Biochemist: What stands out on this target is a phenylalanine in a strand, a greasy aromatic patch with basic residues on a helix nearby. The protein is ribonuclease M5, which trims the precursor of 5S ribosomal RNA in bacteria.
Target sequence: MRQKVFVVEGRNDFSRLKQLYPDIFILTTNGSAILDSTLDALVELDKTHDIILFLDPDYAGERIRKILSQKLTHVFHAFIEQDKAFSKNRKKIGVEHAKKEDIEFALKNIKMSYENTQSDIDMHFLYEEKLIGQKDSKNLRAYLSKELHLGHVNGKTLLDRLHQFNICKKQVVEVLKCNIKQKNDMDKIS
Starting binder, 65 residues: NIIKKLISITIDDIQPILEYVGQAEKKYKKKGDKESKIEWKIAKKMIKILLKLLVILLRKQNKMQ

Structural biologist: The phenylalanine is Phe25, and the basic residues are Arg11 and Lys18. Everything we discuss, shapes and outcomes alike, is computed from predicted structures and scored at the interface, not measured. The starting binder has no well-defined placement on the target, so it is our first reference with no dependable contacts.

Biochemist: Take the binder's Glu19, in its first helix, and Arg59, in its second. Neither has a reliable contact. What would you expect Glu19 to Trp with Arg59 to Tyr to do to the strength of binding, if anything?

Structural biologist: Probably weaken it, by prediction. The mutant still has no definite placement, so the contacts can't say why. The reference stays.

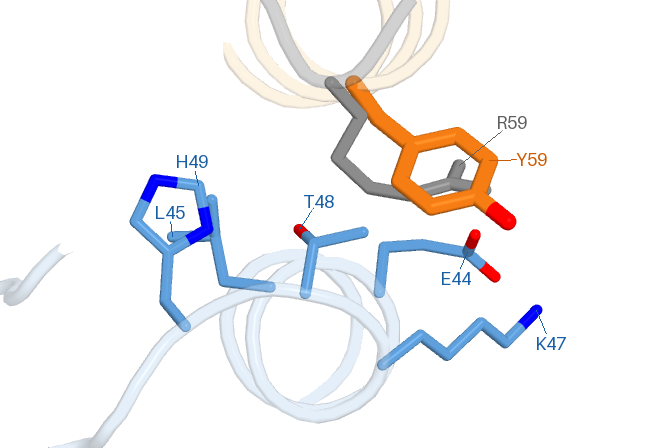
Close-up of Arg59 to Tyr, with the old side chain in gray, the new one in orange and the target's Glu44, Leu45, Lys47, Thr48 and His49 in blue. Only one of the repeated predictions is pictured each time, with dashes for its possible hydrogen bonds; the discussion ignores those that don't recur across predictions.

Biochemist: Does Glu19 to Arg alone help or hurt? Again, the old residue has no settled partner.

Structural biologist: It hurts, according to the model. Arg19 finds no reliable partner either. One inference is that more positive charge suits a site containing Arg11 and Lys18 poorly. We keep the reference.

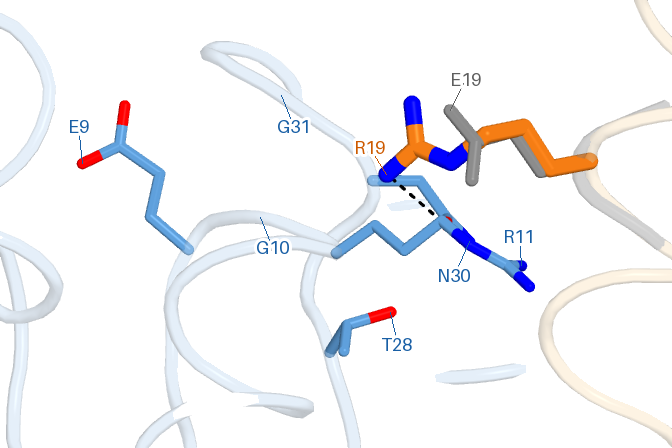
Close-up of Glu19 to Arg, with the target's Glu9, Gly10, Arg11, Thr28, Asn30 and Gly31.

Biochemist: Now the second helix, where Val55 and Arg59 have no dependable contacts. If the binder carried Val55 to Met and Arg59 to Lys, would its binding to the target get stronger?

Structural biologist: No, it is predicted to weaken instead. The placement remains unclear, so neither substitution can be singled out, and the reference is unchanged.

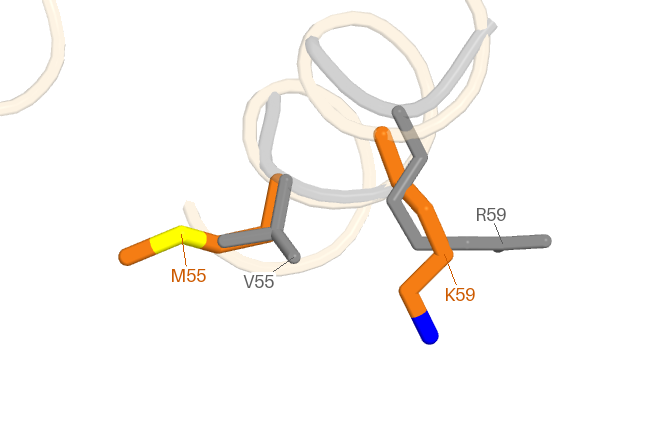
Close-up of Val55 to Met and Arg59 to Lys, with the old binder laid onto the new pose and no target residue near enough to be drawn.

Biochemist: Back to Arg59, still without a settled contact. What would Arg59 to Asn do to the strength of binding, if anything?

Structural biologist: Probably nothing, on the computed ranking. With no clear pose before or after, the structures offer no explanation. The reference stands.

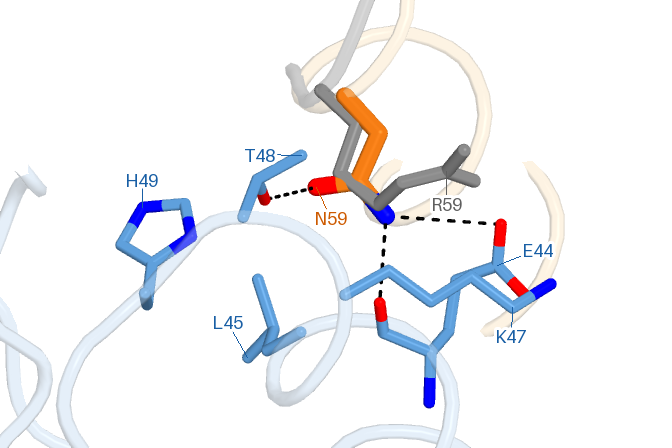
Close-up of Arg59 to Asn, with the target's Glu44, Leu45, Lys47, Thr48 and His49.

Biochemist: Asp12 sits in the first helix, also without a dependable contact. Does Asp12 to Glu help or hurt?

Structural biologist: It helps, with a large predicted gain, and this mutant becomes the reference. The binder now has a confident placement. Glu12 forms a salt bridge with the target's Lys18, its side chain hydrogen-bonds to the backbone of Ile26, and it lies against Phe14 and Phe25. Its own backbone also hydrogen-bonds to Arg11. The likely reason is length: Glu keeps the negative charge but reaches further than Asp.

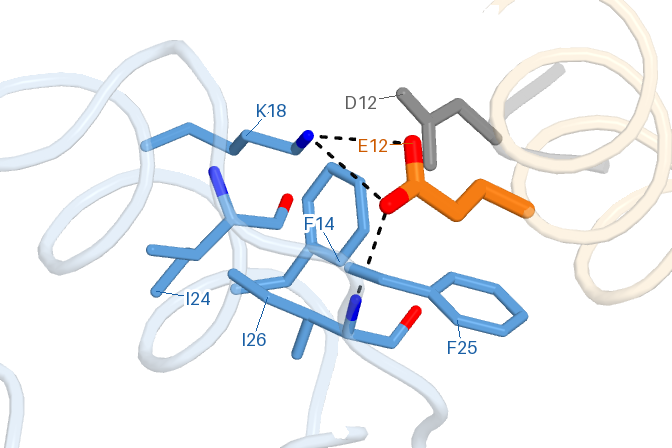
Close-up of Asp12 to Glu, with the target's Phe14, Lys18, Ile24, Phe25 and Ile26.

Biochemist: So Glu12 holds all those contacts, while the binder's Leu58, in the second helix, rests on the target's Phe25 and His49. If the binder carried Glu12 to Arg and Leu58 to Gln, would its binding get stronger?

Structural biologist: No, it is predicted to weaken sharply. The defined placement disappears, and with it the contacts of both residues. Arg12 would bring positive charge towards Lys18, and Gln58 is more polar than Leu, but the pair can't divide the blame. The reference stays.

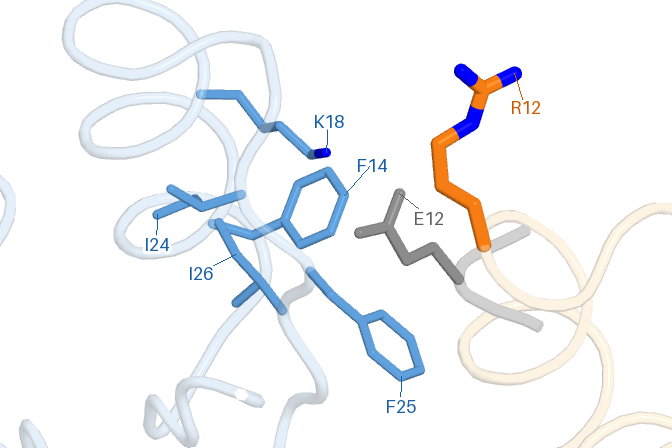
Close-up of Glu12 to Arg, laid onto the earlier design's pose, with the target's Phe14, Lys18, Ile24, Phe25 and Ile26.

Biochemist: Ser8, one helical turn before Glu12, touches the target's Phe25. What would Ser8 to Thr with Glu12 to Asp do to the strength of binding, if anything?

Structural biologist: Probably weaken it, and by a lot in the predictions. Thr8 stays on Phe25. Asp12 keeps Phe14 and the Lys18 salt bridge but loses Phe25, Arg11 and the backbone of Ile26. The binder's Gln15 picks up that Ile26 backbone, while its Lys5 loses a salt bridge with Asp23. Asp's shorter reach is a plausible cause, though two residues changed. The reference is kept.

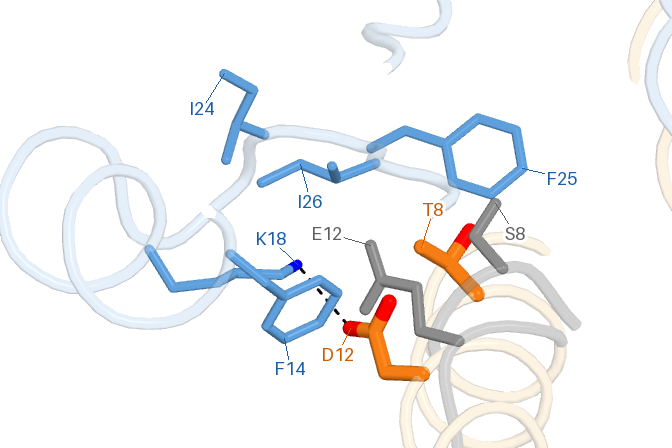
Close-up of Ser8 to Thr and Glu12 to Asp, with the target's Phe14, Lys18, Ile24, Phe25 and Ile26.

Biochemist: Near the end of the second helix, Asn62 lies against the target's Gln3 and hydrogen-bonds to His49. Does Asn62 to Val help or hurt?

Structural biologist: It helps, by prediction, and the mutant becomes the reference. Val62 gives up the His49 hydrogen bond, stays against Gln3 and adds Thr48. I infer that nonpolar contact is worth more here than that one polar link.

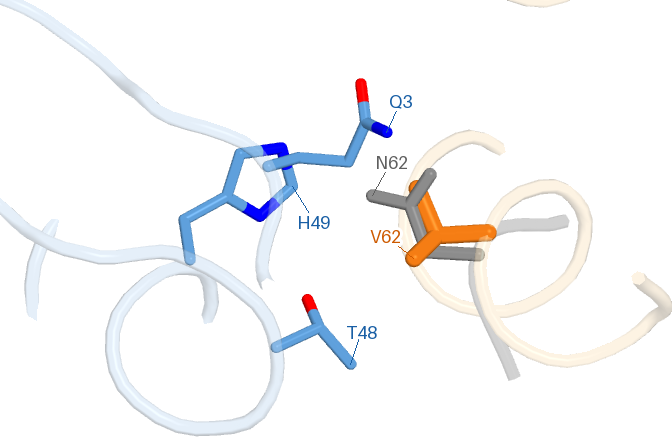
Close-up of Asn62 to Val, with the target's Gln3, Thr48 and His49.

Biochemist: Glu12 still has its full set: Lys18, the Ile26 backbone, Phe14, Phe25 and Arg11. If the binder carried Glu12 to Arg, with nothing else changed, would its binding get stronger?

Structural biologist: No, the model has it weakening greatly. The clear placement is lost, and none of those contacts can be relied on. Swapping a negative charge for a positive one beside Lys18 and Arg11 is the likely reason. The reference remains.

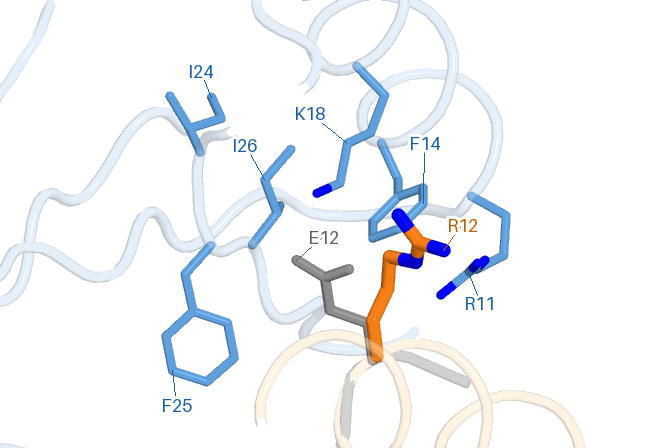
Close-up of Glu12 to Arg, laid onto the earlier design's pose, with the target's Arg11, Phe14, Lys18, Ile24, Phe25 and Ile26.

Biochemist: In the first helix, Lys4 only grazes the target's Gln3, while Ile11 sits firmly on Phe25. What would Lys4 to Ile with Ile11 to Leu do to the strength of binding, if anything?

Structural biologist: Probably weaken it, the predictions say. The binder moves somewhat. Ile4 grazes His49 instead, and Leu11 has only light contact with Phe25, Leu27 and Ala41. Lys5 also loses its salt bridge with Asp23. Looser contact at Phe25 may contribute, but the substitutions came together. We hold the reference.

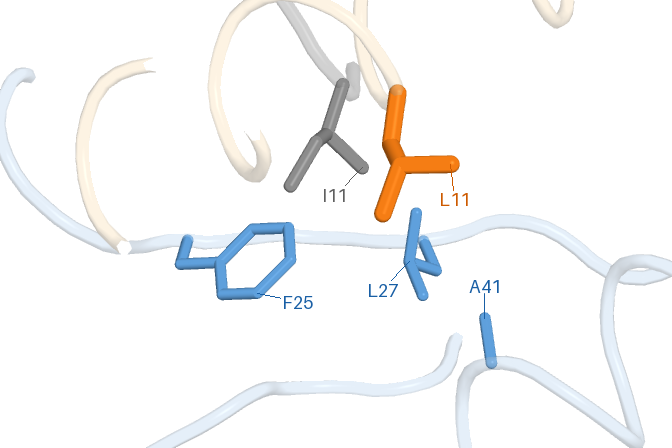
Close-up of Ile11 to Leu, with the target's Phe25, Leu27 and Ala41.

Biochemist: Ser8 and Ile11 both touch the target's Phe25. Does Ser8 to Gly with Ile11 to Thr help or hurt?

Structural biologist: It hurts, with a large predicted loss. The binder adopts a different pose, in which Gly8 has no lasting contact and Thr11 still meets Phe25. Gly has no side chain to offer and Thr is more polar than Ile, so either could be involved. The reference is unchanged.

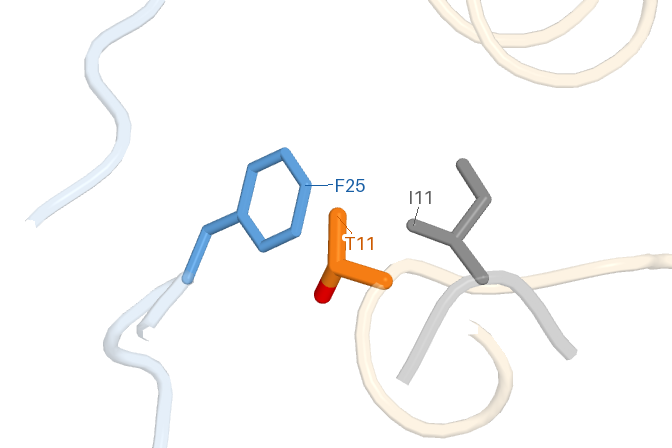
Close-up of Ile11 to Thr, with the old binder laid onto the new pose and the target's Phe25.

Biochemist: Lys4 alone, then, with its glancing contact to the target's Gln3. If the binder carried Lys4 to Glu, would its binding get stronger?

Structural biologist: No, it is expected to stay about the same. Glu4 grazes Gln3 just as Lys4 does. Nearby, the binder's Lys5 gains a hydrogen bond to the backbone of Asp23 but comes close to the like charge of Lys18. With so slight a contact, position 4 probably has little to lose. The reference stays.

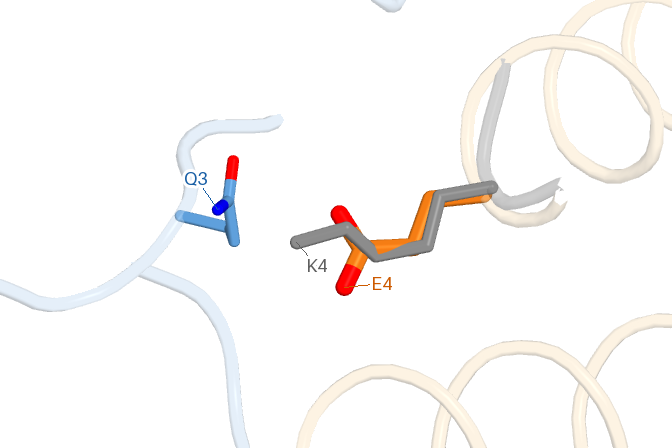
Close-up of Lys4 to Glu, with the target's Gln3.

Biochemist: Lys63, late in the second helix, lies along the target's Thr48. What would Lys63 to Ser do to the strength of binding, if anything?

Structural biologist: Probably nothing, as computed. Ser63 is smaller and makes only faint contact with Thr48, which suggests that Lys63 contributes little there. The reference carries on.

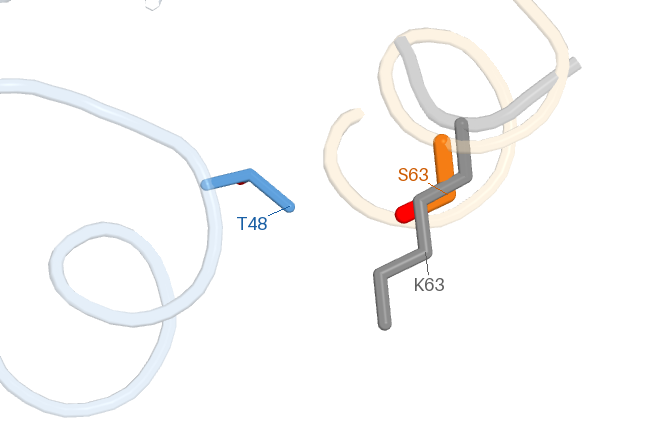
Close-up of Lys63 to Ser, with the target's Thr48.

Biochemist: Glu12 has the contacts we know, and Glu19 just brushes the target's Asn30. Does Glu12 to Ala with Glu19 to Met help or hurt?

Structural biologist: It hurts, and the predicted drop is large. Ala12 retains only Phe14, while Met19 settles more fully on Asn30. Gln15 loses its hydrogen bond to Thr28. Ala has no charge to pair with Lys18, a likely part of the loss, though the mutant doesn't separate the two changes. The reference stays.

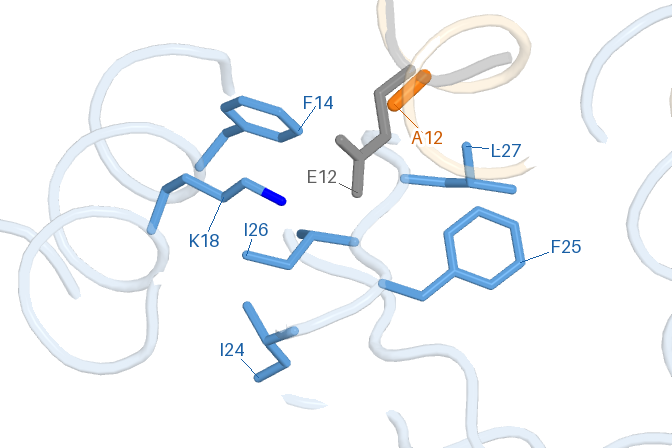
Close-up of Glu12 to Ala, with the target's Phe14, Lys18, Ile24, Phe25, Ile26 and Leu27.

Biochemist: Ser8 rests on the target's Phe25 and Lys63 on Thr48. If the binder carried Ser8 to Gln and Lys63 to Glu, would its binding get stronger?

Structural biologist: Yes, it is predicted to get stronger, and this mutant is the new reference. Gln8 and Glu63 keep their predecessors' partners. Elsewhere, Lys4 hydrogen-bonds to Gln3 and Lys5 to the backbone of Asp23. Those added polar links may explain the gain, but credit can't be assigned to either substitution.

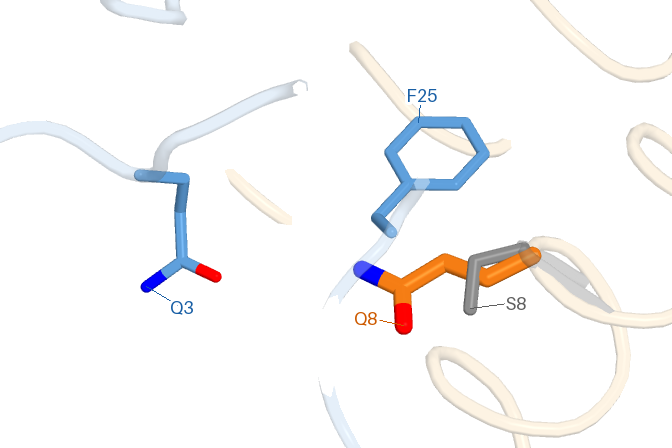
Close-up of Ser8 to Gln, with the target's Gln3 and Phe25.

Biochemist: Glu12 again, holding Lys18, the Ile26 backbone, Phe14, Phe25 and Arg11. What would Glu12 to Asp, by itself, do to the strength of binding, if anything?

Structural biologist: Probably weaken it, by the model's estimate. Asp12 keeps Phe14 and the Lys18 salt bridge but loses the rest. Lys5 also loses the Asp23 backbone and Gln15 its bond to Thr28, though Leu58 gains Leu45. Asp has the same charge, so its shorter reach is the likely difference. The reference stands.

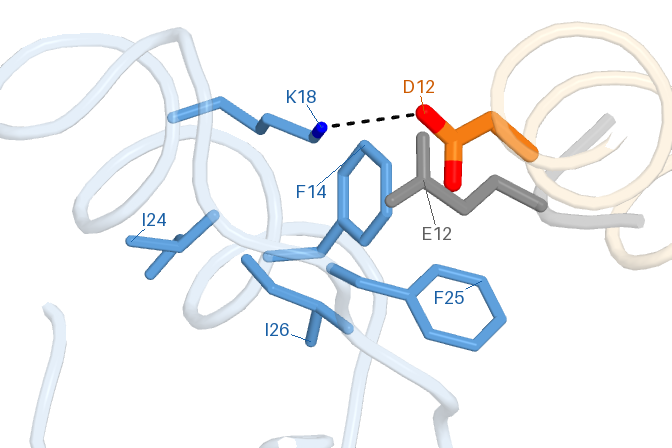
Close-up of Glu12 to Asp, with the target's Phe14, Lys18, Ile24, Phe25 and Ile26.

Biochemist: Where does that leave us?

Structural biologist: The overall best is the reference carrying Glu12, Val62, Gln8 and Glu63, predicted to bind far better than the start.
Final binder: NIIKKLIQITIEDIQPILEYVGQAEKKYKKKGDKESKIEWKIAKKMIKILLKLLVILLRKQVEMQ

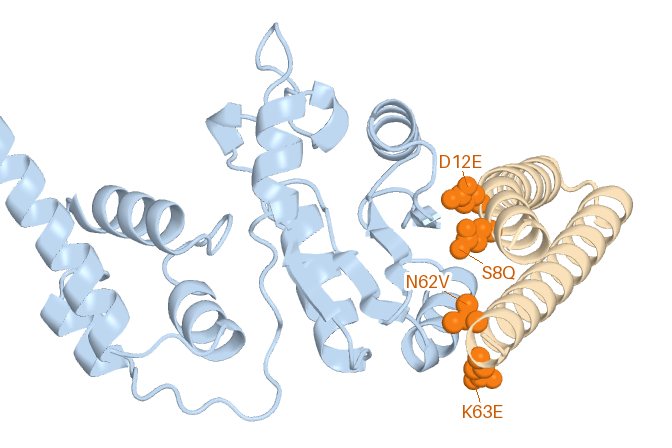
The whole final complex, with the target in pale blue, the binder in pale orange and the side chains that differ from the start as orange spheres.

Biochemist: So what does this target want from a binder?

Structural biologist: The predictions favor a first helix built around Glu12, long enough and negative enough to serve Lys18 and the Ile26 backbone together. Asp is weaker there and Arg much worse, each tested alone. Ala also fares badly, but alongside another change.

Around it, Phe25 wants company: Ile11 and Leu58 supply nonpolar surface, and Gln8 lies there too. Replacements at 11 and 58 came only in losing pairs, so keeping Ile and Leu is sensible rather than proven. Lys5 suits Asp23, and Gln15 suits Thr28.

On the second helix, a nonpolar Val62 is favored over Asn against Gln3 and Thr48. Val55 lies against Ala41, Glu44 and Leu45, while Arg59 pairs with Glu44. Asn59 made no difference in the start, but that binder had no clear pose, so Arg59 remains untested in this one.

Positions 4 and 63 look tolerant: Glu4 and Ser63 each changed little. What to avoid most is positive charge at position 12, facing Lys18 and Arg11. Arg19 also looked unfavorable, though only in the poorly placed start.